The target is a putative restriction endonuclease domain-containing protein from Actinomycetes, possibly a single domain of it: MCAQPVPDWLIPPSRGFRAEDLDTLPDLPPHTELIDGSLVLVSPQMGFHSVVMDLLTIGLRHTVPAHYRVRREMTVTLGPRQRPEPDIMVVATEAVDNRQSTFLPDAVALAVEVVSQESMERDRHRKPQLYAQAGIPHFWRVENNDSSPVVYVYELDPAKACYVPTGIHHDRLKVEFPYPVDIDLTEVHRL

The starting design is an 83-residue minibinder: GPIESVQIQFIWRIEDGGAVSVTLSMPSLDAALALARAVAQNQAPGRVPEVTESEDEIVYRFDPDDLEIRLLAIRIREFYSPR

The site centres on a largely hydrophobic stretch of the target, including Pro7, Trp9, Leu10, Ile11 and Pro12, and a strand around Leu39. The binder's second strand pairs with that strand through backbone hydrogen bonds, while binder Phe10, Trp12 and Val22 gather around target Leu10. Target Arg15 and Glu118 offer polar contacts. All structures and outcomes here are computed rather than measured, so read every effect on binding as a prediction.

## Design 1: I74L

Binder Ile74, in the fifth strand, only grazes target Gln4. With I74L, predicted binding moves downward. Leu74 reaches target Leu10, but binder Ile76 loses its contact there, and binder Gln7 and Thr23 leave target Met120. The exchange seems to cost more than it brings, so the starting design stays.

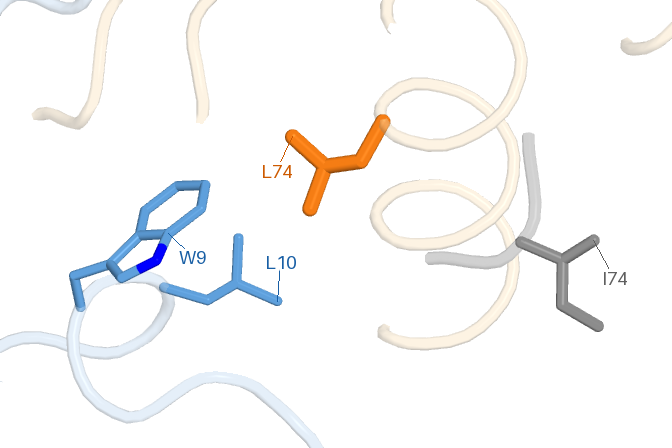
I74L near target Trp9 and Leu10, with the old binder laid onto the new pose; the old side chain is gray, the new one orange and the target's residues blue. Here and below, any dashes link polar atoms that lie close in one sampled model; the text goes by what most predictions agree on, which may be fewer bonds.

## Design 2: F10I

Binder Phe10, in the first strand, rests against target Leu10. Given F10I, the binder is expected to bind far worse. The variant has no reliable placement on the target, suggesting that a smaller, branched side chain cannot replace the broad aromatic ring. Phe10 stays.

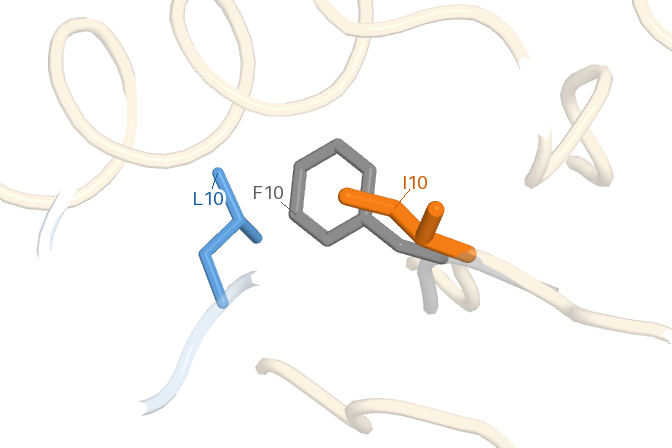
F10I beside target Leu10.

## Design 3: W12I

On the same strand, binder Trp12 covers target Leu10, Ile11 and Pro12 and hydrogen-bonds to the Leu10 backbone. The W12I variant is predicted to perform far worse than the best design so far, and its position on the target becomes uncertain. Isoleucine lacks both the wide ring and its hydrogen-bond donor, and either loss may matter. Trp12 stays.

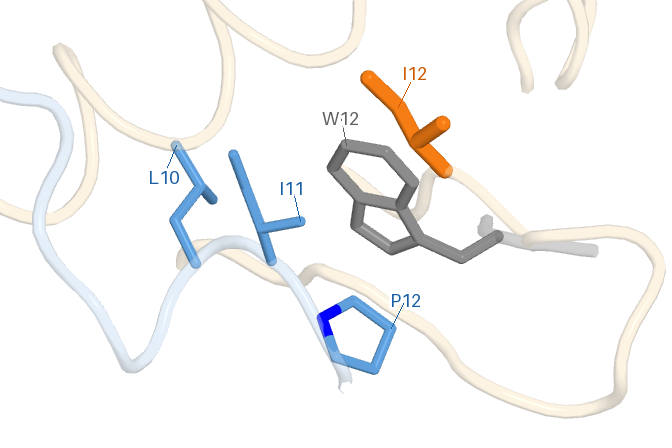
W12I laid onto the earlier design's pose, with target Leu10, Ile11 and Pro12.

## Design 4: L35F

Consider L35F, in the binder's first helix, where Leu35 has no lasting contact with the target. Predicted affinity rises sharply. Phe35 meets target Pro7 and the binder shifts: its Ser5 and Ser25 hydrogen-bond to target Glu118 and its Val22 reaches target Leu39, although a backbone bond to target Leu41 is lost. The larger ring probably spans a gap that leucine leaves open. L35F is carried forward.

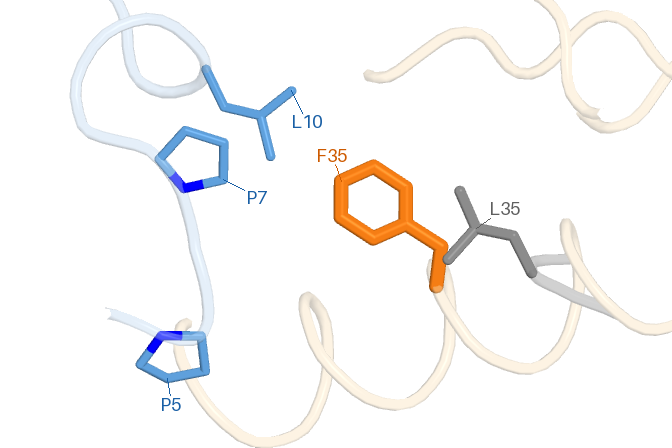
L35F with target Pro5, Pro7 and Leu10.

## Design 5: V22I

Binder Val22, in the second strand, sits among target Trp9, Leu10, Phe17 and Leu39. V22I sends predicted binding steeply downward. Ile22 touches the same residues, but the binder moves, parting its Phe10 from target Leu10 and its Trp12 from target Ile11. The pocket appears too snug for an extra methyl group, and valine stays.

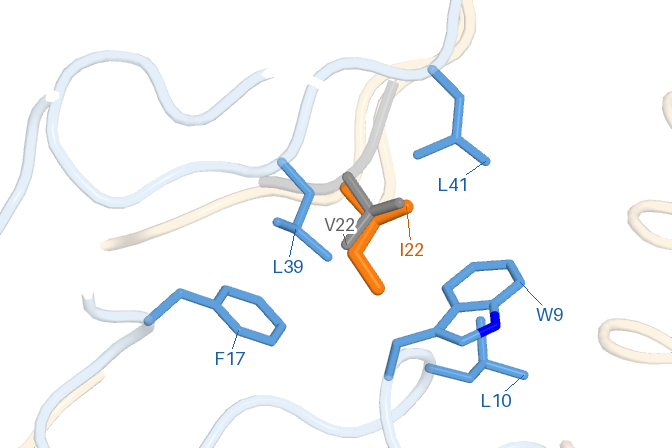
V22I among target Trp9, Leu10, Phe17, Leu39 and Leu41.

## Design 6: L24M

Further along that strand, binder Leu24 lies against target Leu41. If the binder is given L24M, it is expected to bind better. Met24 keeps that contact and adds target Trp9, though binder Ser25 loses its bond to target Glu118. Methionine's longer, flexible chain plausibly reaches hydrophobic surface that leucine cannot. L24M joins L35F.

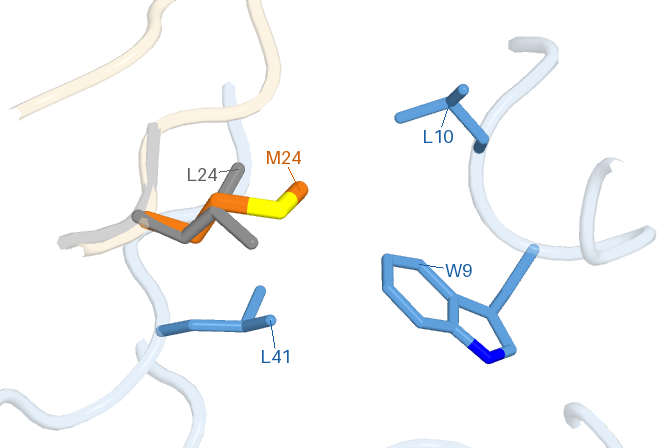
L24M with target Trp9, Leu10 and Leu41.

## Design 7: R77S

Binder Arg77, in the fifth strand, bonds to the backbone of target Pro5 in the starting design but now has no regular partner. The R77S variant is modelled as on par with the best design so far. Serine also stays clear of the target, which may explain the indifference. The edit is not kept.

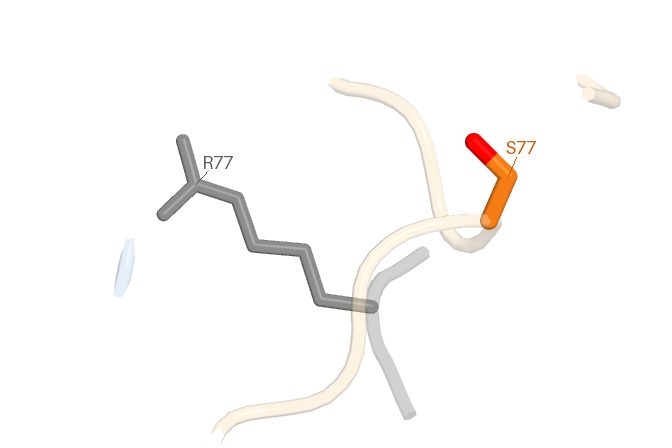
R77S, with the old binder laid onto the new pose and no target residue close enough to draw.

## Design 8: V22Y and F79E

Consider V22Y, in the pocket lined by target Trp9, Leu10, Phe17 and Leu39, together with F79E, at a fifth-strand position with no consistent target contact. Predicted affinity falls greatly, and no dependable pose emerges. Tyrosine probably overfills a pocket that already resists isoleucine, but replacing binder Phe79 with a charge could also contribute. Both edits are dropped.

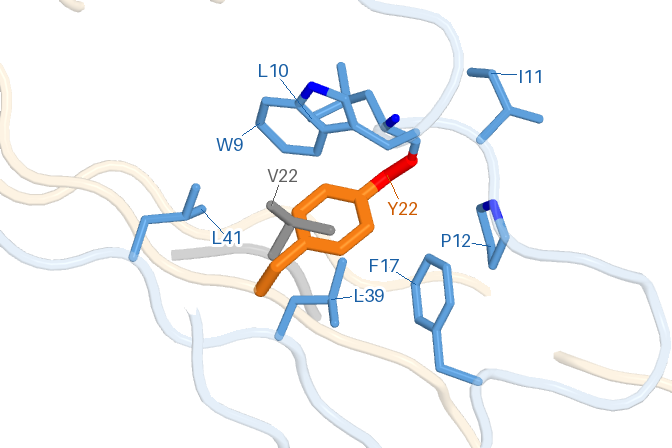
V22Y with target residues including Trp9, Leu10, Phe17 and Leu39.

## Design 9: P2E

Binder Pro2 lies in a loop at the start of the chain, off the interface. For P2E, predicted binding shows no clear movement. Glu2 finds no target partner either, so its charge presumably has little to act on. Proline is retained.

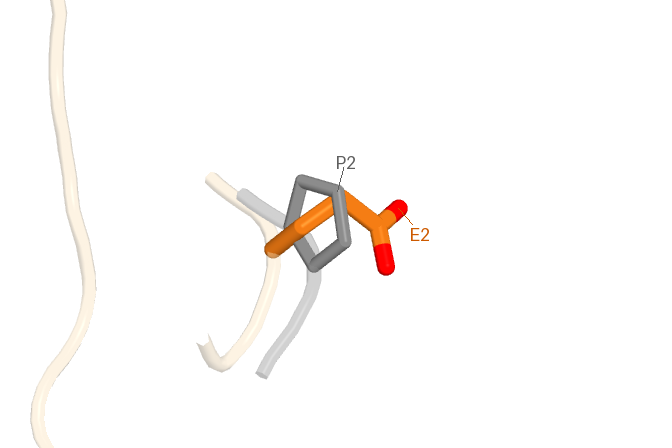
P2E, with no target residue near enough to show.

## Design 10: A38R

Binder Ala38, in the first helix, lightly brushes target Gln4 and Val6. With A38R, the binder is predicted to bind much as before. Arg38 settles against target Gln4, while binder Phe35 loses a contact with target Leu10. A gain at the rim may offset a loss at the centre, and the edit is set aside.

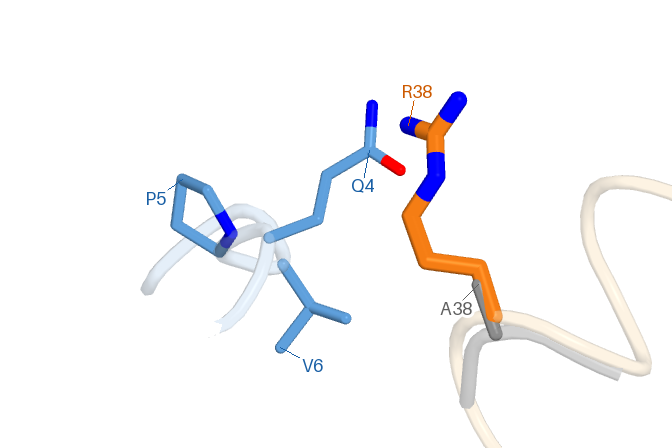
A38R beside target Gln4, Pro5 and Val6.

## Design 11: E15M and T23L

Binder Glu15, in a loop, hydrogen-bonds to target Ser14 and forms a salt bridge with target Arg15; binder Thr23 pairs through its backbone with target Leu39 and Leu41. The variant with E15M and T23L is predicted to roughly match the best design so far. Both positions keep their backbone bonds, and Met15 still lies along target Ser14 and Arg15. The salt bridge may therefore be dispensable, unless T23L masks its loss. Neither edit is kept.

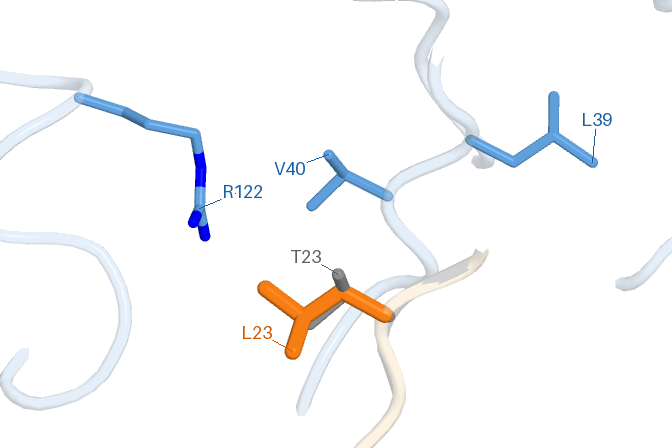
T23L with target Leu39, Val40 and Arg122.

## Design 12: Y80L

Consider Y80L, in the fifth strand, where binder Tyr80 makes no sustained target contact. Computed affinity drops sharply. Leu80 makes none either, yet the pose shifts, separating binder Val39 from target Val6 and binder Gln43 from target Ile11. Direct contacts do not explain this; tyrosine may brace the binder's own fold. Tyr80 stays.

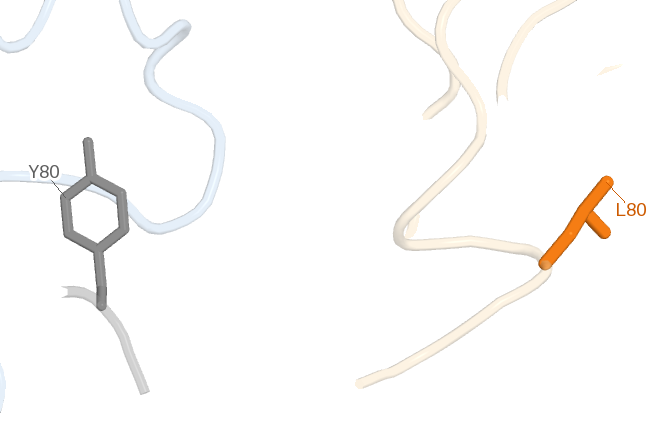
Y80L, with the old binder laid onto the new pose and no target residue within drawing range.

## Design 13: I14L and N42S

Binder Ile14, in the first strand, touches target Ser14 and Arg15, while binder Asn42, in the first helix, touches target Val6. With I14L and N42S, predicted binding moves upward. Leu14 lies against target Pro12, Arg15 and Gly16, and Ser42 only skims Val6. The binder shifts, bringing its Glu4 onto target Met46 and Gln117 and letting its Arg70 bond to the backbone of target Pro12. Leucine may fit the loop better, or serine may make room for the move. Both edits are carried forward, with their contributions unresolved.

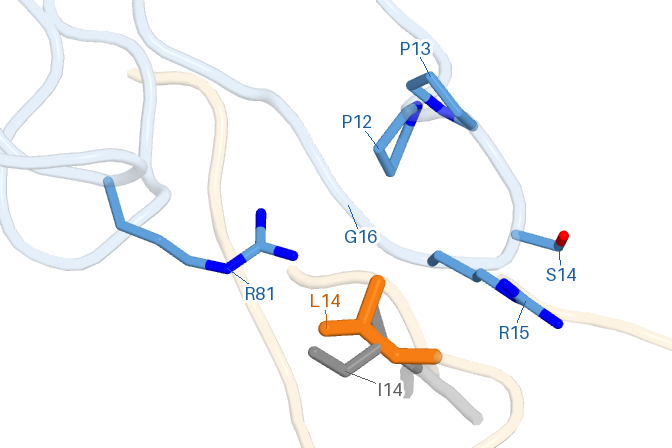
I14L with target Pro12 through Gly16 and Arg81.

## Design 14: V6E

Binder Val6, in the first strand, does not engage the target. Given V6E, the binder is predicted to bind worse. Glu6 gains no partner, binder Glu4 leaves target Met46 and Gln117, and binder Ser5 loses its bond to target Glu118. Glutamate favors strands less than valine does and may unsettle this segment. Valine stays.

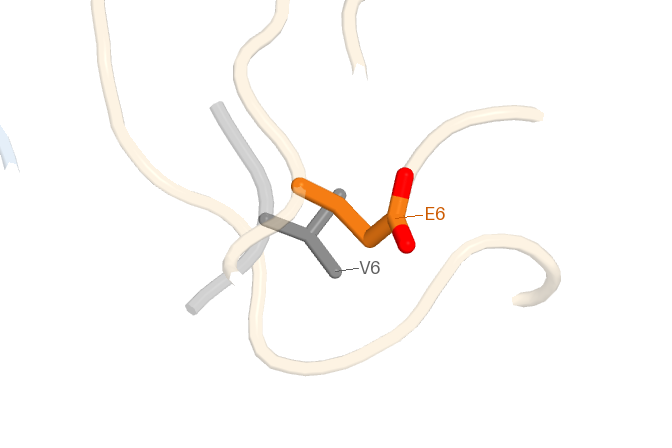
V6E, with no target residue close enough to appear.

## Design 15: S25Y

Binder Ser25, in the second strand, now hydrogen-bonds to target Ser43 and Glu118. In the model, the S25Y variant performs worse than the best design so far. Tyr25 trades those bonds for packing against target Val42, Ser43 and Pro44, and binder Ser5 also loses its bond to Glu118. A small polar side chain seems better suited here, and serine stays.

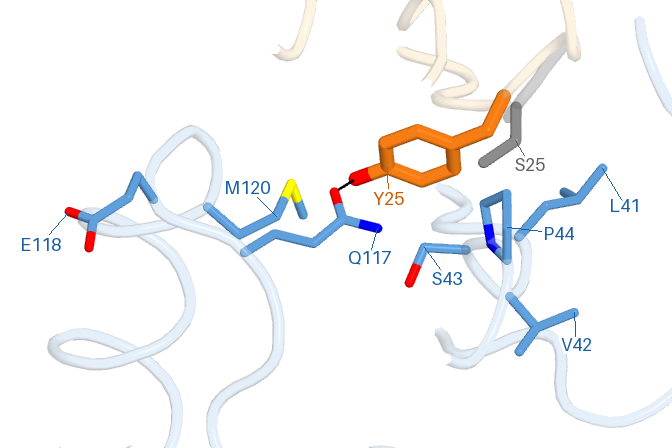
S25Y with target residues including Val42, Ser43, Pro44 and Glu118.

## Design 16: E15S

Consider E15S, which shortens the binder loop residue that holds target Ser14 and Arg15. Predicted affinity is lowered. Ser15 keeps none of those contacts, not even the backbone bond. Since methionine preserves that bond and the packing in design 11, length may matter more than charge. Glu15 stays.

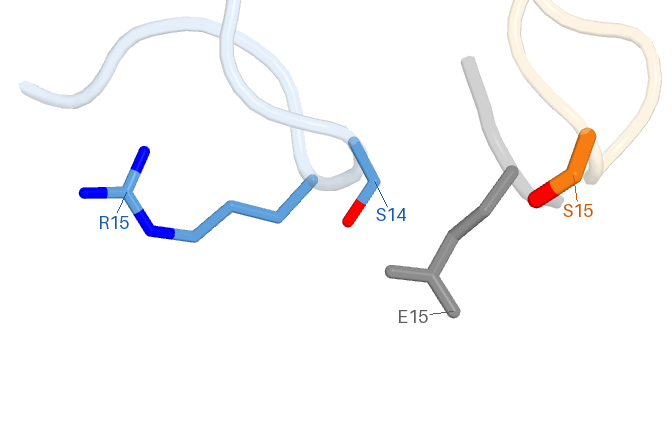
E15S beside target Ser14 and Arg15.

## Design 17: V20I and M24L

In the second strand, binder Val20 touches target Pro12 and Gly37, and binder Met24 touches target Trp9 and Leu41. V20I with M24L leaves predicted binding about level. Ile20 adds target Phe17 and Ser38, while Leu24 gives up Trp9. Because M24L reverses an earlier gain, V20I may be compensating, but it is not tried alone. Neither edit is kept.

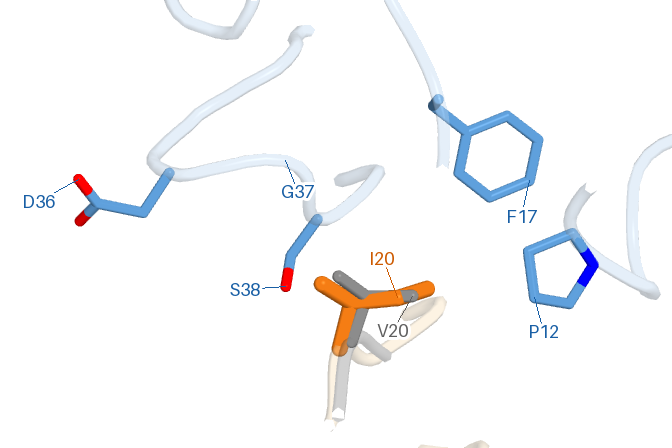
V20I with target Pro12, Phe17, Asp36, Gly37 and Ser38.

## Design 18: E4D and S42Q

Binder Glu4, in the first strand, rests on target Met46 and Gln117, while binder Ser42 scarcely reaches target Val6. Given E4D and S42Q, the binder is expected to bind worse. Gln42 makes fuller contact with Val6, but Asp4 disengages, and binder Ser5 and Glu15 lose bonds to target Glu118 and Ser14, respectively. Aspartate may be too short, or glutamine may nudge the binder out of place. Both edits are dropped.

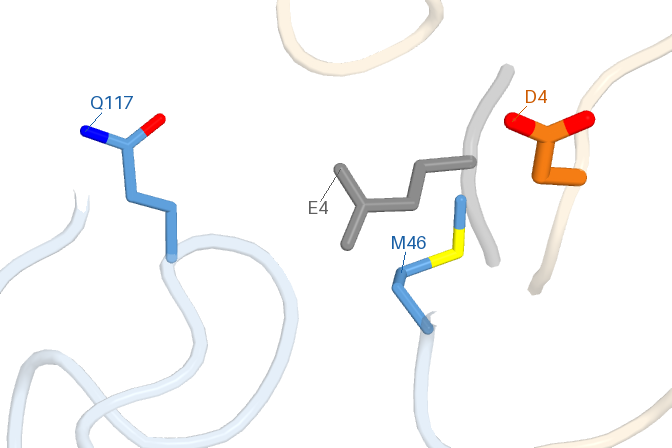
E4D with target Met46 and Gln117.

## The resulting binder and what the target wants

The best design overall is design 13, which carries I14L, L24M, L35F and N42S and is predicted to bind far better than the start, through a confidently modelled interface: GPIESVQIQFIWRLEDGGAVSVTMSMPSLDAALAFARAVAQSQAPGRVPEVTESEDEIVYRFDPDDLEIRLLAIRIREFYSPR

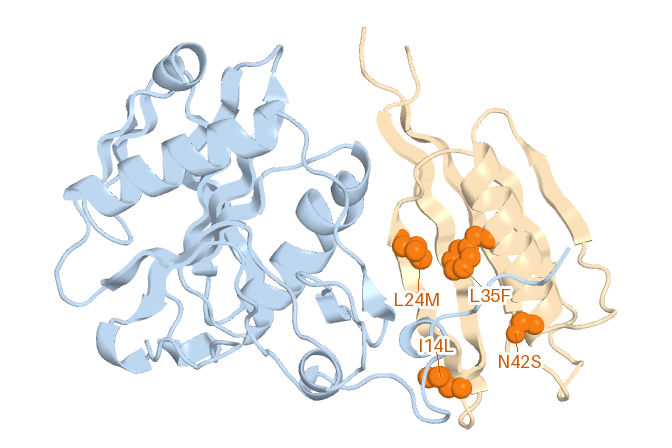
The whole final complex, with the target pale blue, the binder pale orange and the side chains that differ from the start as orange spheres.

The predictions favor a binder that pairs its second strand with the backbone of target Leu39 and Leu41 and covers the hydrophobic stretch around target Leu10. That cover calls for aromatic rings at binder positions 10, 12 and 35, a compact valine at 22, and a flexible methionine at 24 to reach target Trp9. Binder Leu14 and Ser42 are favored as a pair.

At the edges, the predictions favor a long side chain at binder position 15 against target Ser14 and Arg15, and small hydrogen-bonding residues at 5 and 25 facing target Glu118. Binder Glu4 also seems worth keeping against target Met46 and Gln117, since every design that loses those contacts fares worse.

The edits to avoid, on these predictions, are those that remove the rings at binder positions 10 and 12, enlarge 22 or 25, shorten 15 to serine, or put glutamate at 6. Binder Tyr80 is also best left in place: a residue that makes no lasting contact with the target can still matter greatly to the modelled interface.